Target, an ACT domain-containing protein from Nitrososphaerota: MSRRRLLVRLSNSYEAVLKLLLFAKQGRISLRELHLKSDDDEISAEMVVEAPPEKVDWFVKKASGSPIVIECRSLE

Starting antibody Fv: VH: QVQLQQSGAELVKPGASVKISCKASGYTSTYYDMNWVKQRPGKGLEWIGQIRPRSGITNYNGKFKGKATLTADKSSSTAYMQFSSLTSEDSAVYFCARTHGGGSDGLVYWGQGTTLTVSS VL: DIQMTQTTSSLSASLGDRVSISCRASQDIVGFLNWYQQKPDGTVKLLIHYTSTLQSGVPSRFSGSGFGTDYSLTITNLEQEDIATYFCQQYLDNPYTFGAGTKLEIK

Predicted structure:
């Protein structure tokens, strides 16, 4: 199990948030915290997740390859 | 009200490069995604990729990565798609199509299409 | 890649009919599905986004439904202007993919 803090910049839409959460569910990622802020351009998501390191790495790669994700990076 | 005008038909030789333009008018926001779609005669549609003109960030269909390059010029409201190393498989009609605003994945506005013919 | 299948390539119907066009995804796309109309002159128009949301300016005789892997576009009271090819498109995952299209003809 690995606890990671992720910063995710998303397209400003409900669909972008829905897709992010679906990716987390698909990866069986335990979501500990989710903080969302939006402006006219983007949604900023700060996620604290807990899962085996390979699943967290899969999630970051999956999100980073999605058109709705502007940026996804790990802080830890 | 948003209109997309694409550059005219292209007839090119194999191995050449081509740059197709798509100019937007009637809209003042830069919060949208410009997409490019390929349609070969009698075939379905293939998504090539998208660009966010405001940031320049691109996302490609892996099939077209290295083949197509998407750019945009915010000052002229024009998006570009450049192909390199053209082959006969690249002969198709190419559409630019865009979302209404940022974050929408529906392609609300479509250009008229640009026919590209790659012939020896 | 998520494959989108429209098993009916061509459909013939009469004015005033009700028709349905099917689209099936190779995996659950969770409603991330659009429908497009391409007229014979090549012009393309978004009809429906996210399964069932009718795009502004599209007649209410168009509707969409489905969930999971199975989706459909329904046209009631068929009119001459509905002669077109209809494409579904998934936008859940990169690459976004289209069905092969269903050509609607009026007999």
């Amino acid at each position: 199990m690995s606890r990671r803090r992720l910063l995710v910049r998303l397209s400003n839409s409900y669909e972008a948030v829905l897709k992010l959460l679906l990716f987390a569910k698909q990866g069986r990622i335990s979501l500990r915290e989710l903080h969302l802020k939006s402006d006219d351009d983007e949604i900023s998501a700060e996620m604290v997740v807990e899962a085996p390191p390979e699943k967290v790495d899969w999630f970051v790669k999956k999100a980073s390859g999605s058109p709705i994700v502007i940026e996804c990076r790990s802080l830890e | 009200q948003v209109q997309l005008q694409q550059s005219g038909a292209e007839l090119v030789k194999p191995g050449a490069s081509v740059k197709i333009s798509c100019k937007a008018s009637g809209y003042t926001s830069t919060y949208y995604d410009m997409n490019w779609v390929k349609q070969r005669p009698g075939k379905g549609l293939e998504w090539i990729g998208q660009i966010r003109p405001r940031s320049g960030i691109t996302n490609y269909n892996g099939k077209f990565k290295g083949k197509a390059t998407l750019t945009a010029d915010k000052s002229s409201s024009t998006a570009y798609m450049q192909f390199s190393s053209l082959t006969s498989e690249d002969s198709a009609v190419y559409f630019c199509a865009r979302t209404h605003g940022g974050g929408s994945d529906g392609l609300v506005y479509w250009g008229q299409g640009t026919t590209l013919t790659v012939s020896s | 890649d998520i494959q989108m299948t429209q098993t009916t390539s061509s459909l013939s119907a009469s004015l005033g009919d009700r028709v349905s066009i099917s689209c099936r995804a190779s995996q659950d796309i969770v409603g991330f599905l659009n429908w497009y109309q391409q007229k014979p002159d090549g012009t393309v128009k978004l009809l429906i986004h996210y399964t069932s949301t009718l795009q502004s300016g599209v007649p209410s005789r168009f509707s969409g439904s489905g969930f999971g892997t199975d989706y459909s576009l329904t046209i009631t009271n068929l009119e001459q202007e509905d002669i077109a090819t209809y494409f579904c498109q998934q936008y859940l995952d990169n690459p976004y993919t289209f069905g092969a299209g269903t050509k609607l003809e009026i007999k």

The site spans a helical face from Glu15 to Gln26, a helical stretch from Lys61 to Gly65, the loop from Ser66 to Val69, strand residue Ile70 and loop residue Ser11. Numbering is sequential along each chain. Binder residues carry VH or VL, and all others belong to the target. Every structure and effect here is computed by prediction, not measured. The starting Fv is the first baseline.

Trial 1 changes VH Arg54 to His, VH Gly102 to Ser and VL Val30 to Trp. The variant is predicted to roughly match the baseline. VH His54 gives up a salt bridge to Asp41, VH Ser102 only grazes Ser11, and VL Trp30 keeps the packing on Leu22. The bridge may be dispensable, or its loss offset. The baseline stays.

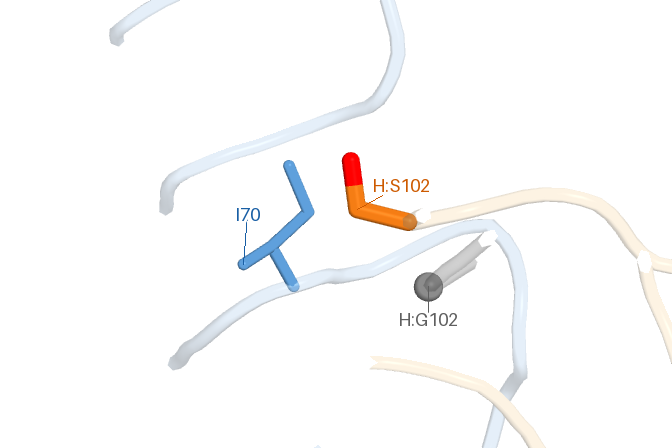
VH Gly102 to Ser near Ile70, with old side chains gray, new ones orange and target residues blue. Only one of the repeated predictions is pictured each time, with dashes for its possible hydrogen bonds; only those that persist from model to model count as bonds in the text.

Trial 2 changes VL Phe32 to Gln, VL Tyr91 to Val and VL Asn94 to Ser. The predicted grip loosens sharply, and no reliable pose emerges. In the baseline, VL Phe32 lies against Glu15, Lys19 and Leu22, VL Tyr91 against Glu15, and VL Asn94 hydrogen-bonds to the Gly65 backbone. Removing both rings probably strips the helix of its cover. The edits are dropped.

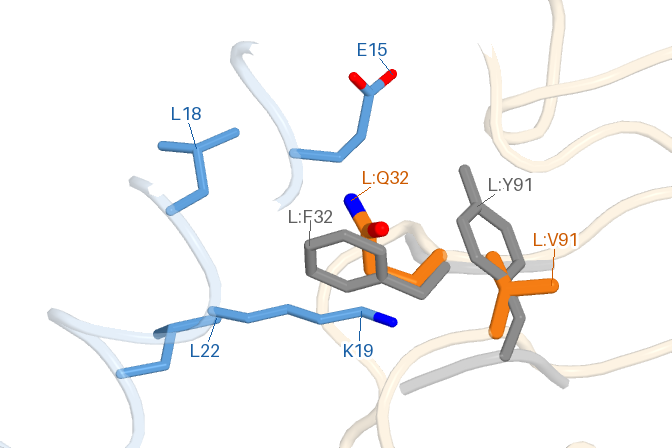
VL Phe32 to Gln and VL Tyr91 to Val, with Glu15, Leu18, Lys19 and Leu22.

Trial 3 changes VH Gly103 to Lys, VL Phe32 to Asn and VL Tyr50 to Leu. The variant shows far poorer predicted binding and is discarded. With no trustworthy pose, causes are speculative: the VL Phe32 ring is gone again, and lysine may crowd the spot where the VH Gly103 backbone bonds to Ser13.

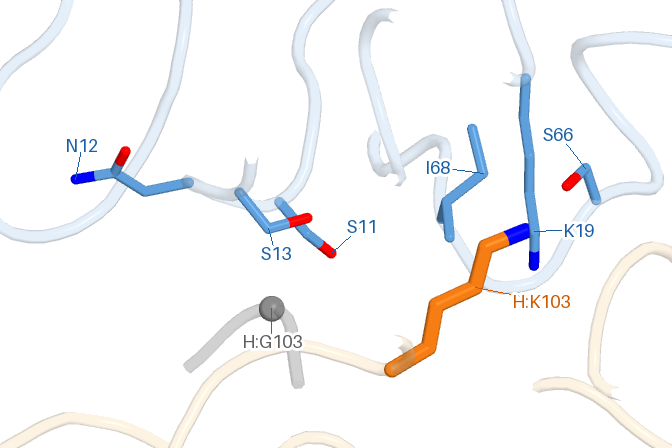
VH Gly103 to Lys, with Ser11, Asn12, Ser13 and Lys19.

Trial 4 changes VH Thr99 to Ile, VH Gly101 to Ile and VH Asp105 to Glu, all in CDR-H3. The modelled interaction benefits. VH Glu105 keeps the salt bridge to Lys19 and adds packing on Ile68, plausibly thanks to its extra methylene. VH Ile101 brushes Asp40 and Asp41, while VH Ile99 makes no lasting contact. All three enter the baseline, sharing the credit.

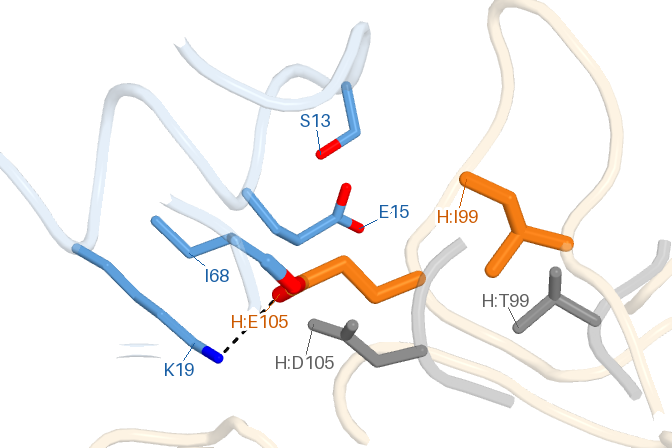
VH Asp105 to Glu and VH Thr99 to Ile, with Glu15, Lys19 and Ile68.

Trial 5 changes VH Tyr32 to Pro, VH Gly103 to Leu and VL Phe32 to Thr. Against the baseline, the variant is expected to bind far more weakly, and its placement is uncertain. Proline cannot supply the hydrogen bond from VH Tyr32 to Asp41, leucine adds bulk near Ser13, and threonine is probably too small to cover the helix. None is kept.

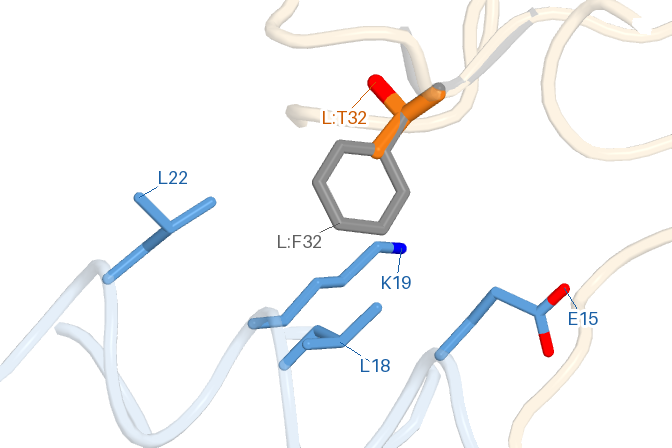
VL Phe32 to Thr, with Glu15, Leu18, Lys19 and Leu22.

Trial 6 introduces VH Asp33 to Trp alone, leaving predicted affinity about unchanged. The aspartate hardly reaches the target, whereas the indole rests on Gly65, Ser66 and Pro67. However, the pose moves, costing packing by VH Tyr31, VH Trp47 and VH Ile57. Gains and losses seem to cancel, and the baseline stands.

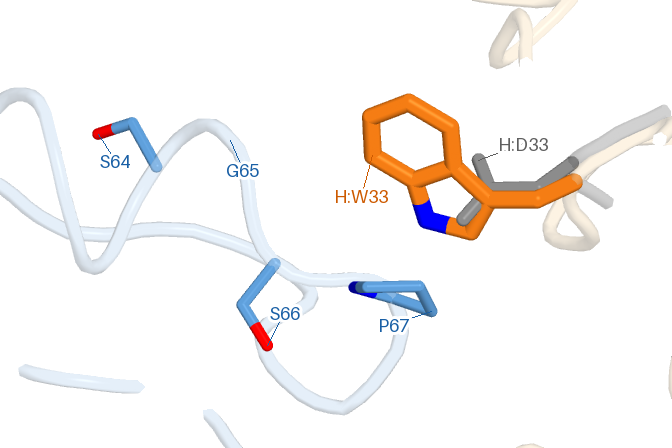
VH Asp33 to Trp, with Ser64, Gly65, Ser66 and Pro67.

Trial 7 changes VH Gly103 to Ser, VH Glu105 to Asp and VH Val108 to Ala. The baseline is predicted to remain the better binder. VH Asp105 still touches Ile68, but loses the Lys19 bridge and sits near the like-charged Glu15. Aspartate made that bridge in the starting design, so its surroundings probably matter as well as its length. The other edited positions barely meet the target, if at all.

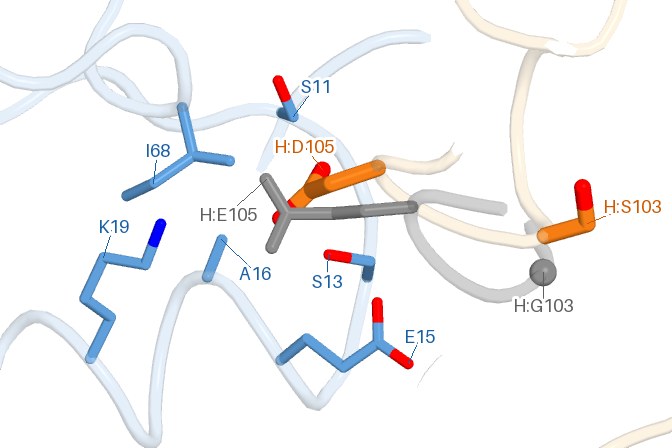
VH Glu105 to Asp and VH Gly103 to Ser, with Ser13, Glu15, Lys19 and Ile68.

Trial 8 changes VH Asp33 to Tyr, VH Gln50 to Ile and VL Tyr96 to His. The computed grip loosens. VH Tyr33 gains packing on Ser11 and Ile70, and the other two stay against Pro67. The shorter VL His96 loses the hydrogen bond to Lys19, one possible cause. The baseline holds.

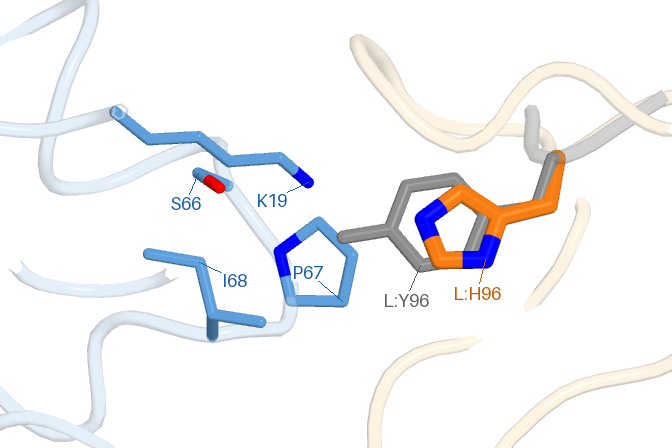
VL Tyr96 to His, with Lys19, Ser66, Pro67 and Ile68.

Trial 9 changes VH Tyr31 to Ser, VH Asp33 to Trp and VH Asn59 to Tyr. The variant shows better predicted binding. Where VH Asn59 only touched Pro67, tyrosine in this CDR-H2 position covers Gly65 to Pro67 and hydrogen-bonds to the backbone of Ser64, Ser66 and Val69. A ring with a polar tip seems well suited to this exposed backbone. VH Ser31 bonds to Asp41 and VH Trp33 to Ser11. All three carry forward.

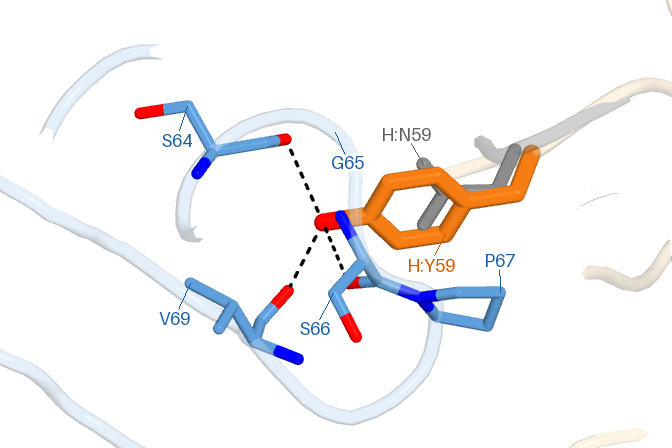
VH Asn59 to Tyr, with Ser64, Gly65, Ser66, Pro67 and Val69.

Trial 10 changes only VH Glu105 to Tyr. The predicted interaction suffers badly, with no dependable pose. Glutamate pairs with Lys19 and packs on Ile68, despite Glu15 nearby. A bulky neutral ring cannot form that salt bridge and may not fit. The baseline keeps glutamate.

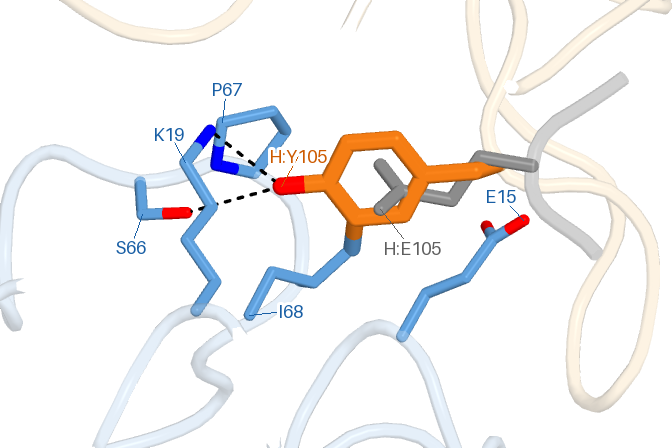
VH Glu105 to Tyr, with Glu15, Lys19, Pro67 and Ile68.

Trial 11 changes VH Tyr59 to Trp, VL Phe32 to Leu and VL Tyr91 to Trp. This variant is expected to bind much more weakly than the baseline and is set aside. No convincing pose forms, but the edits remove hydroxyls facing the loop backbone and Glu15, along with the ring over Glu15 and Lys19. Hydrophobic bulk apparently cannot substitute.

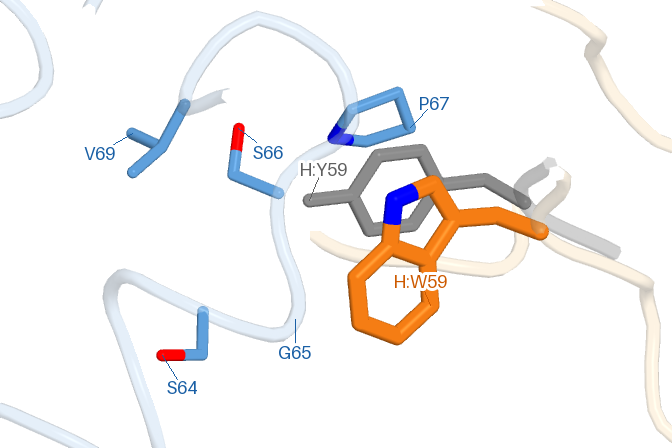
VH Tyr59 to Trp, with Ser64, Gly65, Ser66, Pro67 and Val69.

Trial 12 introduces VH Trp33 to Phe, VH Arg52 to Ala and VH Tyr59 to Phe, decreasing predicted affinity. VH Phe59 loses the backbone hydrogen bonds and touches only Gly65. VH Phe33 trades the Ser11 bond for packing on Pro67, and VH Ala52 abandons Ile70 and a salt bridge to Glu42. Each edit removes a polar partner, so any could contribute. The baseline stays.

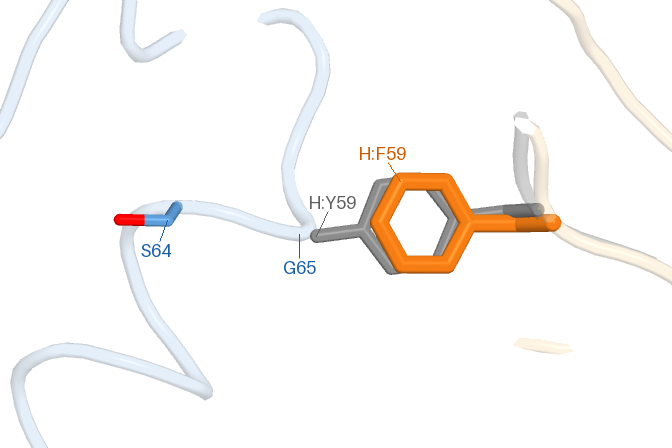
VH Tyr59 to Phe, with Ser64 and Gly65.

Trial 13 changes VH Leu107 to Met, VL Val30 to Phe and VL Asp93 to Asn. The variant is predicted to outperform the baseline, and replaces it. VL Phe30 offers Leu22 a broader nonpolar face, VL Asn93 turns the Lys62 salt bridge into a hydrogen bond, and VH Met107 stays off the target. Elsewhere, VH Trp33 gains Ile68 and VL Tyr96 loses its Lys19 bond. These contacts do not clearly explain the gain.

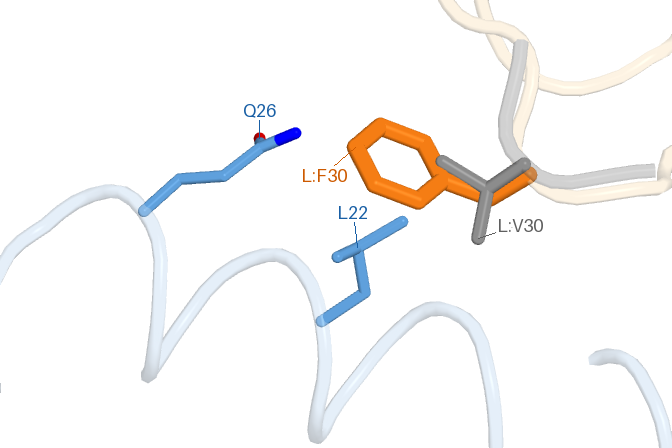
VL Val30 to Phe, with Leu22 and Gln26.

Trial 14 changes VH Ser31 to Tyr. The predicted grip neither tightens nor loosens appreciably. Both residues lie against Asp41, suggesting a tolerant position that contributed little in trial 9. Serine stays.

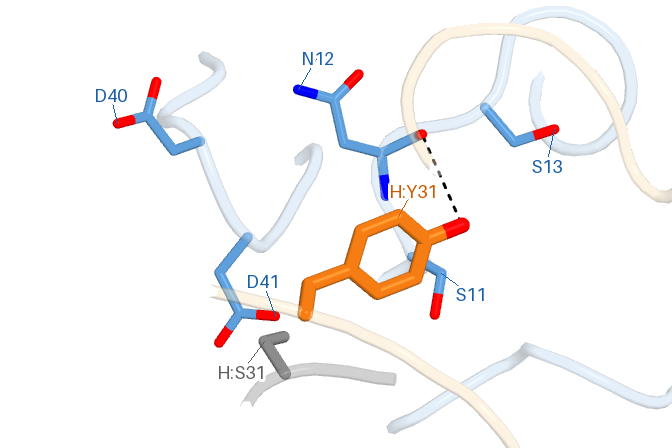
VH Ser31 to Tyr, with Ser11, Asp40 and Asp41.

Trial 15 changes VH Ile57 to Glu, VH Glu105 to Asn and VL Leu92 to Met. The variant shows much poorer modelled binding and is dropped. In a shifted pose, VH Asn105 bonds to Ser11, Ser13 and Glu15 but forfeits the Lys19 bridge. VH Glu57 leaves the hydrophobic Ile70, while VL Met92 reaches Leu22 and Phe23. The new contacts apparently fail to repay the losses.

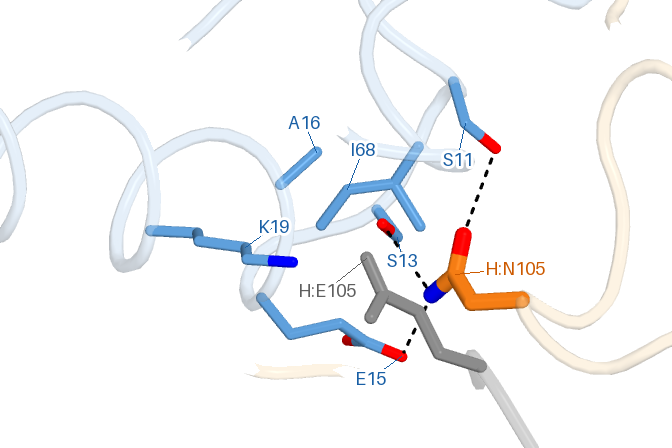
VH Glu105 to Asn, with Ser11, Ser13, Glu15, Lys19 and Ile68.

Trial 16 changes VH Arg52 to Lys, VH Tyr59 to Asn and VL Phe30 to Leu. The computed interaction suffers heavily. The pose shifts, VH Lys52 loses Glu42 and Ile70, and VH Asn59 bonds only to the Gly65 backbone. VL Leu30 still meets Leu22, so the VH edits are the likelier causes. The baseline holds.

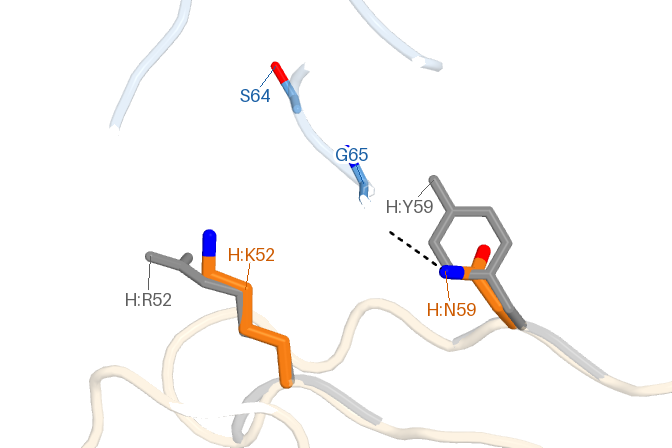
VH Tyr59 to Asn and VH Arg52 to Lys, with Ser64 and Gly65.

Trial 17 changes VL Asn94 to Met in CDR-L3. The variant is predicted to bind more tightly than the baseline, and is kept. Asparagine bonded to the Gly65 backbone and touched Pro67. Methionine instead packs on Gly65, where the missing side chain may allow a close approach. As the pose shifts, VH Gln50 takes up a bond to that backbone and VH Trp33 moves onto Gly65 and Pro67. The benefit may come from this whole rearrangement.

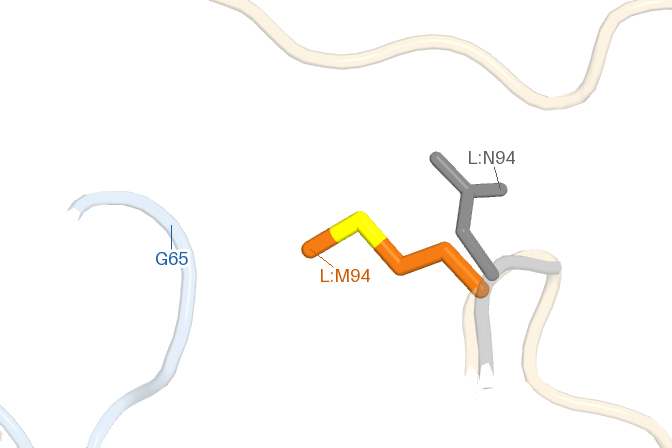
VL Asn94 to Met, with Gly65.

The best design combines trials 4, 9, 13 and 17, has a confidently modelled interface, and is predicted to bind far better than the start: VH: QVQLQQSGAELVKPGASVKISCKASGYTSTSYWMNWVKQRPGKGLEWIGQIRPRSGITYYNGKFKGKATLTADKSSSTAYMQFSSLTSEDSAVYFCARIHIGGSEGMVYWGQGTTLTVSS VL: DIQMTQTTSSLSASLGDRVSISCRASQDIFGFLNWYQQKPDGTVKLLIHYTSTLQSGVPSRFSGSGFGTDYSLTITNLEQEDIATYFCQQYLNMPYTFGAGTKLEIK

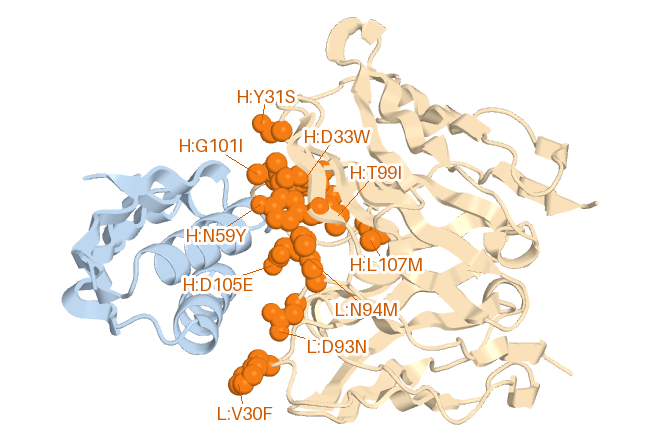
The final complex, with the target pale blue, the binder pale orange and changed side chains as orange spheres.

The predictions favor a binder that holds both the helix around Lys19 and the stretch from Gly65 to Ile70. On the helix, they favor an acid at VH Glu105, long enough to pair with Lys19 while packing on Ile68, and aromatic cover from VL Phe32, supported by VL Tyr91 and by VL Phe30 on Leu22. Neutral VL Asn93 suffices for Lys62 and Gln26.

Around Gly65, they favor the ring and hydroxyl of VH Tyr59, which ends up bonded to the Lys61 and Gly65 backbone, and the flexible nonpolar VL Met94. VH Trp33, VH Ile99 and VH Ile101 add packing on Pro67 and Ile70.

The changes to avoid are replacing VH Glu105 with a neutral residue, removing the VL Phe32 ring, substituting VH Tyr59 and adding a side chain at VH Gly103. Only VH Glu105 to Tyr is tested alone, so the other warnings are inferences from grouped edits.